# Substitutions in a minibinder against a Burkholderiaceae TPR repeat protein

A phenylalanine on a loop marks one side of the binding site on this target, a TPR repeat protein from Burkholderiaceae. The rest of the site mixes prolines and other nonpolar residues with serines and several arginines. The binder is a helical miniprotein of 80 residues. Every complex described here is a computed model, and every binding outcome is a prediction drawn from such models rather than a measurement.

Target sequence: MDQLDIFANSRDVTLRNDALTALQRYDGAGARRAMQTLAAEYPTDPHLQLLELLATAINDDARAASIGRHDAAMETATMLTVHVRPAAIQLLGHREAKAWLSALWQRLAQRCAALEYRPRYADCHSAAFWLQAGDWHAARQCVGATGSWRRIPAPLAWMAEATYHLEGIEATWPMLAELAWLSPARFDTVASRLADASLDALLLAFNAQFEGNGDGSDLVYFPVWALIEKPGLARWLVQAQPSRRFTPERAMRLVLNLLILEREGRQRELLTRRRELQELSPAVYRAYMRTR

Starting binder: MSEEEREKKAEEELKDIKEYFKDQFRELKRKGASKIQFQILKIQMENYLLDFVRKYGLPLSEAYYLVEDLIEEMLKFIKS

Predicted complex (target, then binder):
Amino acid sequence: MDQLDIFANSRDVTLRNDALTALQRYDGAGARRAMQTLAAEYPTDPHLQLLELLATAINDDARAASIGRHDAAMETATMLTVHVRPAAIQLLGHREAKAWLSALWQRLAQRCAALEYRPRYADCHSAAFWLQAGDWHAARQCVGATGSWRRIPAPLAWMAEATYHLEGIEATWPMLAELAWLSPARFDTVASRLADASLDALLLAFNAQFEGNGDGSDLVYFPVWALIEKPGLARWLVQAQPSRRFTPERAMRLVLNLLILEREGRQRELLTRRRELQELSPAVYRAYMRTR
Amino acid sequence: MSEEEREKKAEEELKDIKEYFKDQFRELKRKGASKIQFQILKIQMENYLLDFVRKYGLPLSEAYYLVEDLIEEMLKFIKS
């Protein structure tokens, strides 16, 4: 993280630092005063455009009107992500920009409290904004109010992320398995955002070893593959909500049963269930037998 | 909430669901997606419809009827 240059003696740097100090305190009036002086004395200063983005974001936030339309929420979230965040990173550095943006995300979540989840606007919802702000409790409460959240990709993903930060990876595994089955694309996004070392290691090994189609839909088999590689995950994965019509979930249930049969020494039934796994999914069967 | 407001809200939400899944289905067809990808999409759509009927107090059969053609089109790519 870069530090401010404490040896800056020129007037343009002083005025820029005055504006930045005001912005870090969310003082829009003070920031605008320093920016107006900077613009008058140094009209070509390259920081003026960046400072304006942050000042405008603070001004819009201060007006704190409820947002009643999904496209307005989308426009505001896009402005923060695409324009304000890069400007904040350039002016403040990554760590300070994230902390500074957190308050804006929190207020956006509050402004959007009346907006219900809609599939066409999946990430434009207060729960997603609470996650951006790092308020995991608020995010989880918000998701819980969404009917059938566990069966819908976006709310499930938001709950998984919140649960990870509140309770850790082990408590999150049931929802991660459900998400992998329900939406491989959202599972991939969530896994990237979590950046959990143990999950990342399993995903890296999965991508190197699993013999599937070679595309992102292979992730539907990641839960059963992880179970094969780490049988201790059984205590968490057994809690995943059932779906009897989807082959990857059925494969995981069969492996859970196989692990029990192995432990109990039930050799005849073990051979029968192994044959059943082979017929259900040759790729999962090969992974399973490789570790036997 | 008035009955009229509830009915308008339900119509808007169902339109969002239908348009979203029509767009997603068209994209999977364009890409030559696999059977499992169409199966995932159908499961997602069914879950959204279940949420919709619970939210508005409708029978499940009525929700299925409203999107029956789209579900049947998806099944052609799952079973073929």

Each mutant is made from, and compared with, the reference: the best design so far, initially the starting binder.

1. Is Y48L predicted to help or harm the complex? To harm it, severely. Binder Tyr48, on helix 2, hydrogen-bonds to target Tyr117 and rests against Tyr117, Pro119, Ile152 and Pro153. Leucine keeps only the contact with Ile152. Elsewhere, binder Glu13 leaves target Arg118, and binder Arg54 loses its hydrogen bond to target Ser148. Leucine probably lacks the reach and flat face needed to cover this patch, and it has no hydroxyl.

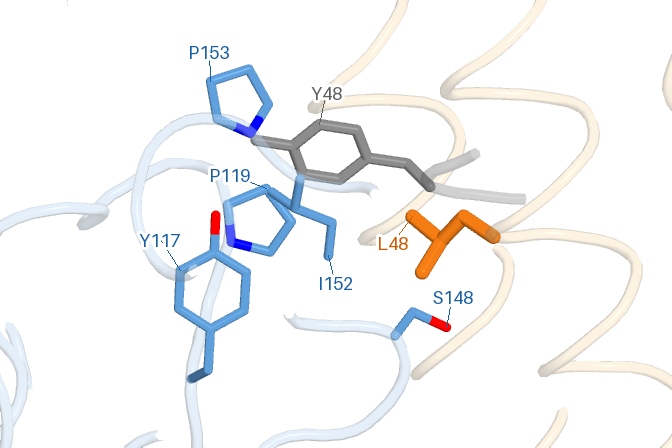
Y48L, with the old side chain in gray, the new one in orange, and target Tyr117, Pro119, Ile152 and Pro153 in blue. Dashes in these pictures mark polar contacts in a single prediction; a bond that most other predictions lack is treated as absent in the text.

2. Would D16N/Y20W/I43D be expected to give a better binder? No, a far worse one. In the reference, binder Asp16 on helix 1 pairs with target Arg118 and Arg120, binder Tyr20 lies against target Pro119 and Arg120, and binder Ile43 on helix 2 meets target Phe246. The mutant cannot be placed reliably on the target. Removing a charge, enlarging a ring and putting an acid beside phenylalanine could each contribute.

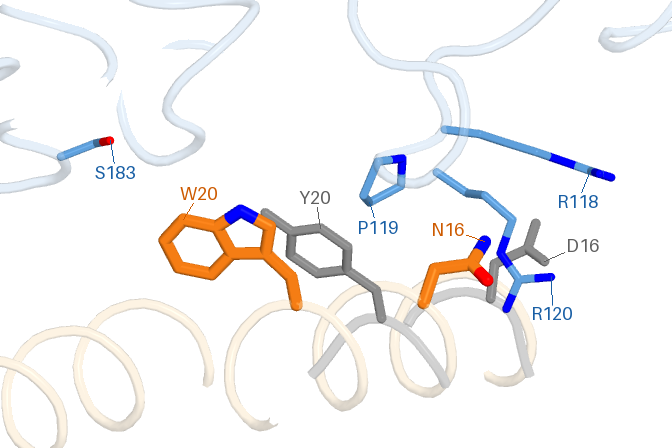
D16N and Y20W near target Arg118, Pro119 and Arg120.

3. Is E19D predicted to improve on the reference? No, the two are roughly equal. Binder Glu19, on helix 1, forms a salt bridge with target Arg120. The shorter aspartate keeps that bridge and also sits against the arginine, so either acid appears to serve. Glu19 stays.

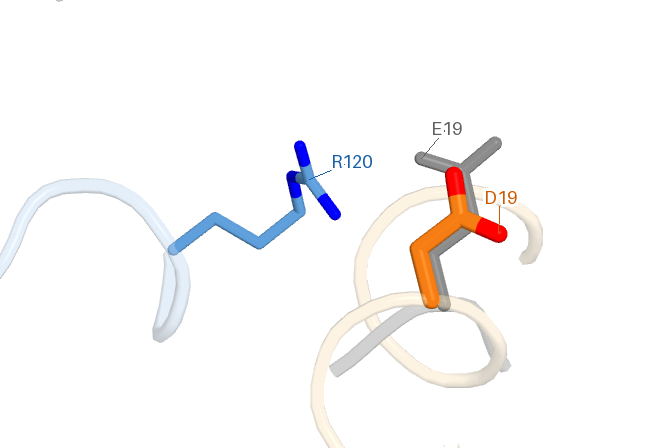
E19D beside target Arg120.

4. Does E12Y/E19W/Q44M gain or lose predicted affinity? It loses a great deal. Binder Glu12 only grazes target Arg118, while binder Glu19 pairs with target Arg120. On helix 2, binder Gln44 fits against target Pro153 and Leu182 and hydrogen-bonds to the Leu182 backbone. No dependable arrangement emerges for the mutant. Methionine cannot replace that hydrogen bond, and two acids near arginines are gone, but these possible causes cannot be separated.

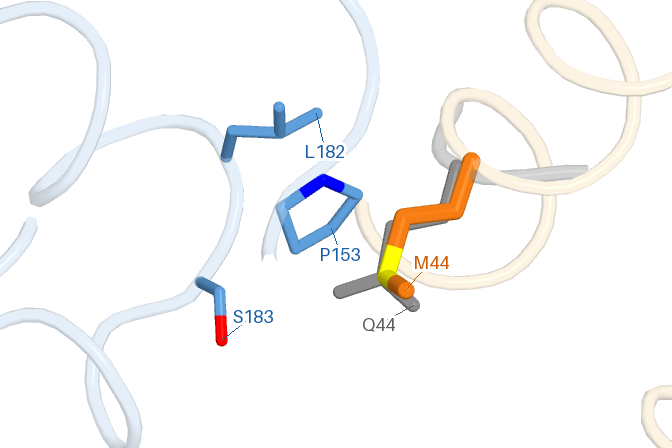
Q44M, laid onto the reference pose, with target Pro153, Leu182 and Ser183.

5. Would K9Y be a step backward in predicted binding? No, it is more like standing still. Binder Lys9, on helix 1, makes a salt bridge with target Glu116, whereas tyrosine merely brushes Glu116 and Arg118. The hydrogen bond from binder Arg54 to target Ser148 also disappears. Both interactions seem dispensable, the salt bridge perhaps because water competes for it. The reference is unchanged.

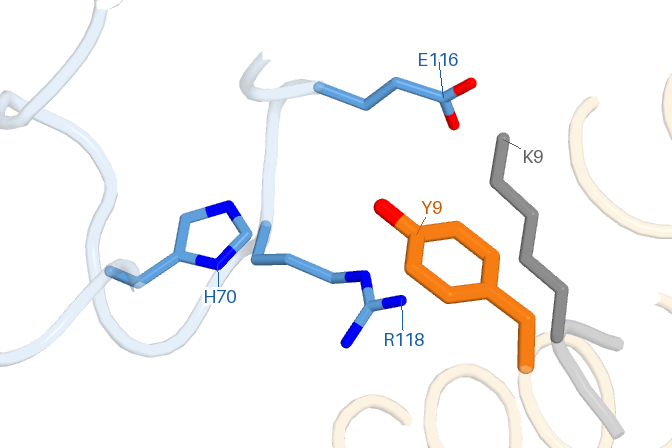
K9Y near target His70, Glu116 and Arg118.

6. Does Q37H/Q39M/E46W make the modelled binder stick better? No, predicted binding is much worse. All three positions lie on binder helix 2, where Gln37 contacts target Ser217, Gln39 skims target Phe246, and Glu46 has no consistent partner. The mutant has no trustworthy docked structure, and these modest original contacts do not explain so large a loss.

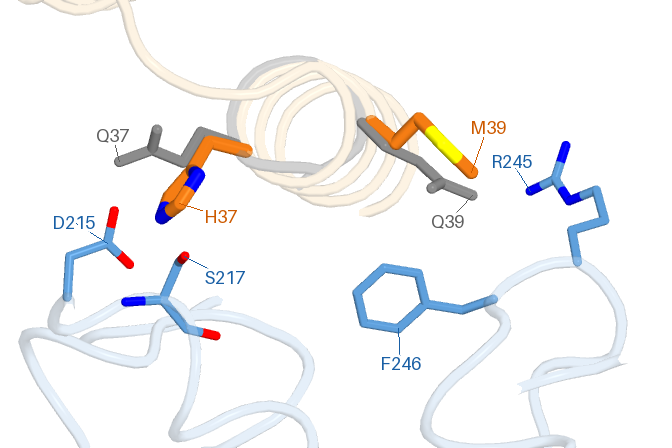
Q37H and Q39M, superimposed on the reference pose, with target Asp215, Ser217, Arg245 and Phe246.

7. Is E19K/S34G/I43E helpful or harmful to the computed complex? Very harmful. The binder's Glu19 normally pairs with target Arg120, its loop residue Ser34 lightly touches target Asn213 and Ser217, and its Ile43 leans on target Phe246. The mutant's placement is too uncertain to give new contacts. Lysine may repel the arginine, glycine may loosen the loop, and glutamate may suit the aromatic ring poorly. Mutant 2 also has an acid at position 43, though neither mutant isolates its effect.

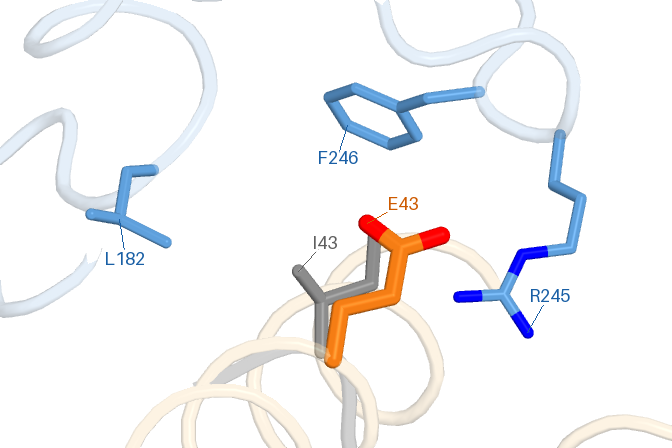
I43E, laid onto the reference pose, with target Leu182, Arg245 and Phe246.

8. Would ordering N47A be expected to yield a better binder? No, an equivalent one. Binder Asn47, on helix 2, lies against target Arg151 and hydrogen-bonds to its backbone. Alanine scarcely reaches target Arg151 and Ile152, and binder Arg54 again loses its bond to target Ser148. The asparagine's hydrogen bond may only repay the cost of shedding water. Asn47 is retained.

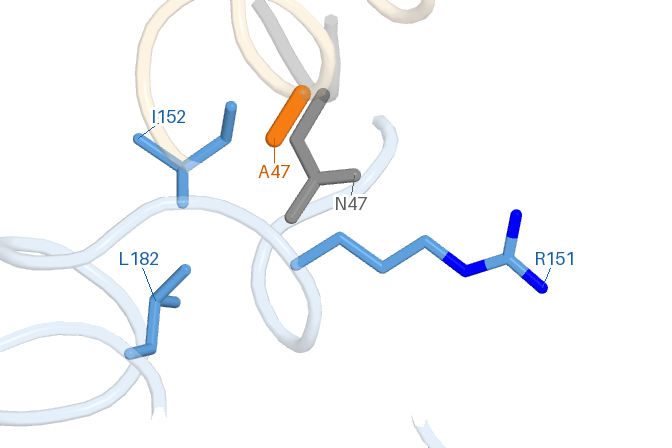
N47A near target Arg151, Ile152 and Leu182.

9. Is Q39E a predicted improvement on the reference? No, it is about level. Binder Gln39 hardly touches target Phe246, while glutamate settles against it. The bond between binder Arg54 and target Ser148 is lost. Closer contact from a charged side chain seems to bring no net benefit here, and the substitution is not kept.

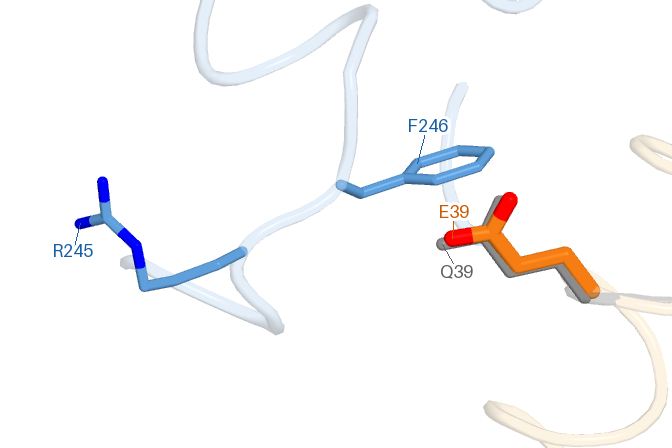
Q39E beside target Arg245 and Phe246.

10. Does Y20E gain or lose computed affinity? It loses heavily. The ring of binder Tyr20 covers target Pro119 and Arg120, and with glutamate there the binder finds no convincing position. An acid might seem a natural partner for arginine, but this single substitution suggests that the site needs a broad surface against the proline and the arginine side chain.

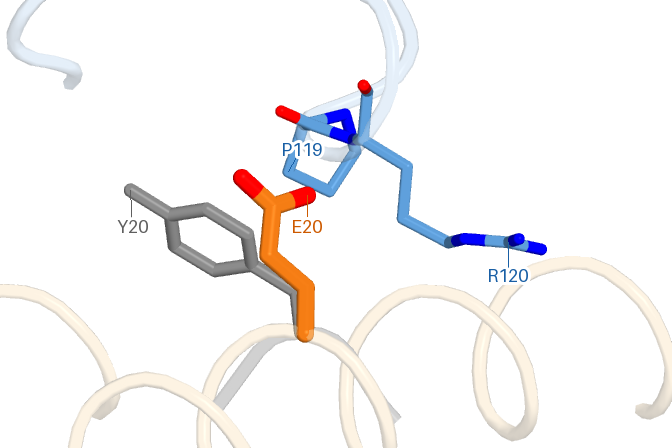
Y20E, superimposed on the reference pose, with target Pro119 and Arg120.

11. Would D51H set predicted binding back? No, it is a step forward. Binder Asp51, on helix 2, touches and hydrogen-bonds to target Ser148. Histidine bonds instead to the backbone of target Gly147 and spreads across Gly147, Ser148 and Ile152. Elsewhere, binder Ile40 loses contact with target Val220, and binder Arg54 is no longer close to the like charge of target Arg151. The ring's wider coverage plausibly accounts for the gain, perhaps helped by reduced repulsion. This mutant becomes the reference.

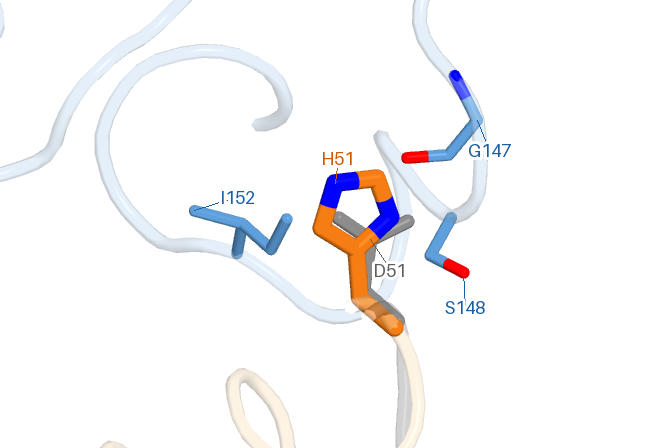
D51H with target Gly147, Ser148 and Ile152.

12. Does Y20F/I43L/L60K tighten predicted binding? No, it stays roughly where it was. Binder Phe20 keeps the tyrosine's contacts with target Pro119 and Arg120, suggesting that the ring matters more than the hydroxyl. Binder Leu43 loses steady contact with target Phe246, and position 60, on helix 3, has no regular target partner before or after. If acids at position 43 are harmful, lost packing alone is therefore unlikely to be the reason. None of the three is carried forward.

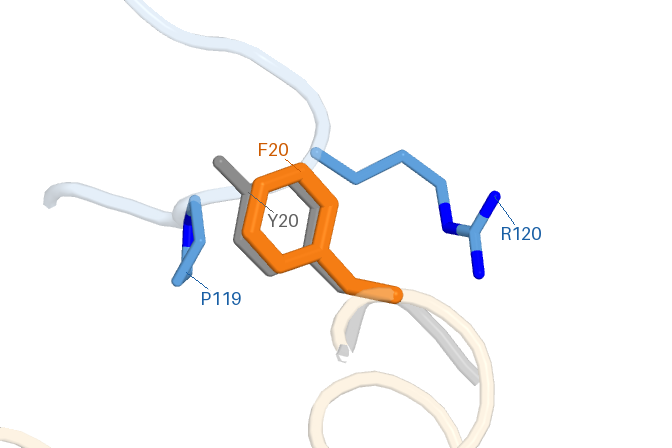
Y20F beside target Pro119 and Arg120.

13. Is R54E/L70M/M74I predicted to harm or help the complex? To help it. In the reference, binder Arg54 on helix 2 only grazes target Ser148. Glutamate hydrogen-bonds to that serine and forms a salt bridge with target Arg151. Binder positions 70 and 74, on helix 3, make no steady target contact in either design. The binder's Ile40 regains target Val220, its Leu50 meets Arg151, and its His51 adds a hydrogen bond to Ser148, while its Glu19 and Gln37 let go of target Arg120 and Ser217. The charge reversal is the likeliest cause, although effects from helix 3 cannot be excluded. All three substitutions enter the reference.

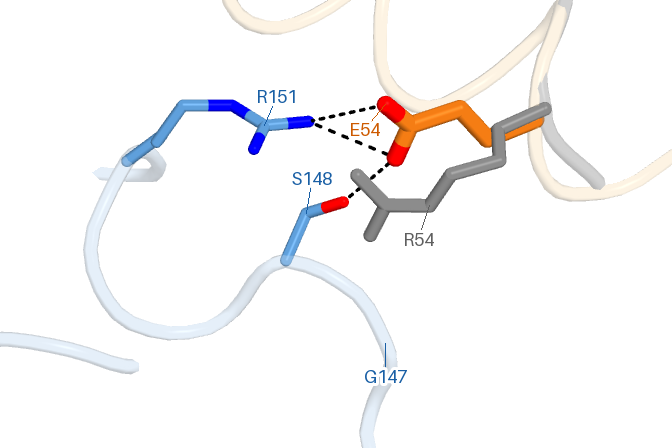
R54E with target Gly147, Ser148 and Arg151.

14. Would I40E/Q44P/E46R be expected to give a better binder? No, a much poorer one. In the reference, binder Ile40 nestles among target Pro184, Val220 and Phe246, binder Gln44 touches target Pro153 and bonds to the Leu182 backbone, and binder Glu46 now pairs with target Arg244. The mutant yields no reliable complex. A charge in a nonpolar patch, a proline within helix 2 and an arginine facing another arginine could each be damaging. The reference stands.

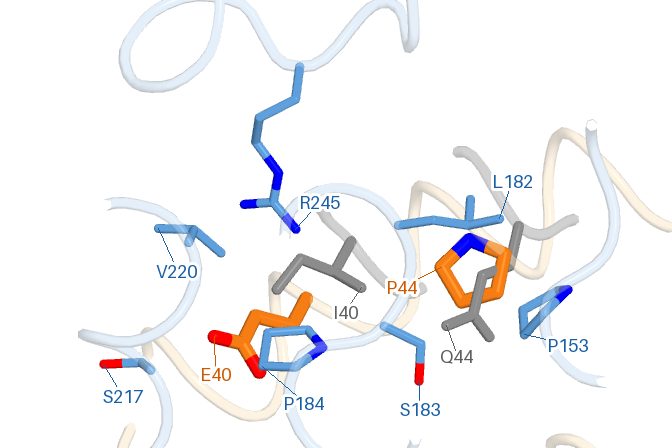
I40E and Q44P near target Pro153, Leu182, Pro184 and Val220.

The best design overall carries D51H/R54E/L70M/M74I. It is predicted to bind better than the starting binder, and its interface is modelled with confidence.

Final binder: MSEEEREKKAEEELKDIKEYFKDQFRELKRKGASKIQFQILKIQMENYLLHFVEKYGLPLSEAYYLVEDMIEEILKFIKS

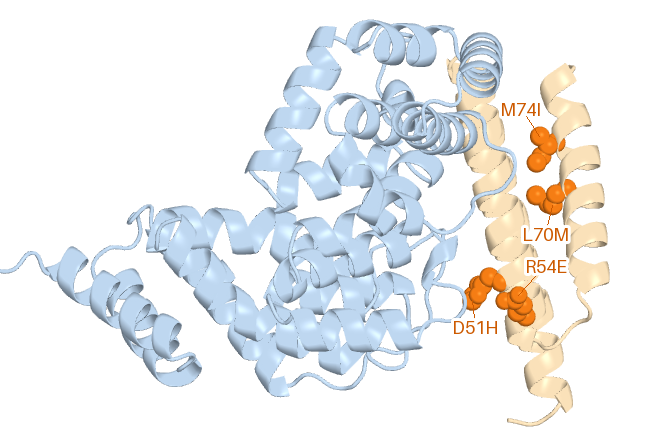
The whole final complex, with the target in pale blue, the binder in pale orange, and side chains that differ from the start as orange spheres.

The predictions favor aromatic rings at binder positions 20 and 48, where single substitutions cause the clearest losses. Tyr48 spans target Tyr117, Pro119 and Ile152, while tyrosine, or apparently phenylalanine, at position 20 covers target Pro119 and Arg120. They also favor binder His51 against the target's Gly147–Ser148 loop and, with less certain credit, binder Glu54 opposite target Arg151.

Evidence from combined substitutions supports keeping a nonpolar Ile40 on the binder beside target Phe246, a Gln44 that can bond to the target backbone, and acids at binder positions 16 and 46 facing target arginines. Binder positions 9, 19, 39 and 47 tolerate the single substitutions tried, without predicted gain. The models argue against trading the ring at 48 for leucine or the ring at 20 for an acid and, more tentatively, against acids at 40 or 43 and proline within helix 2.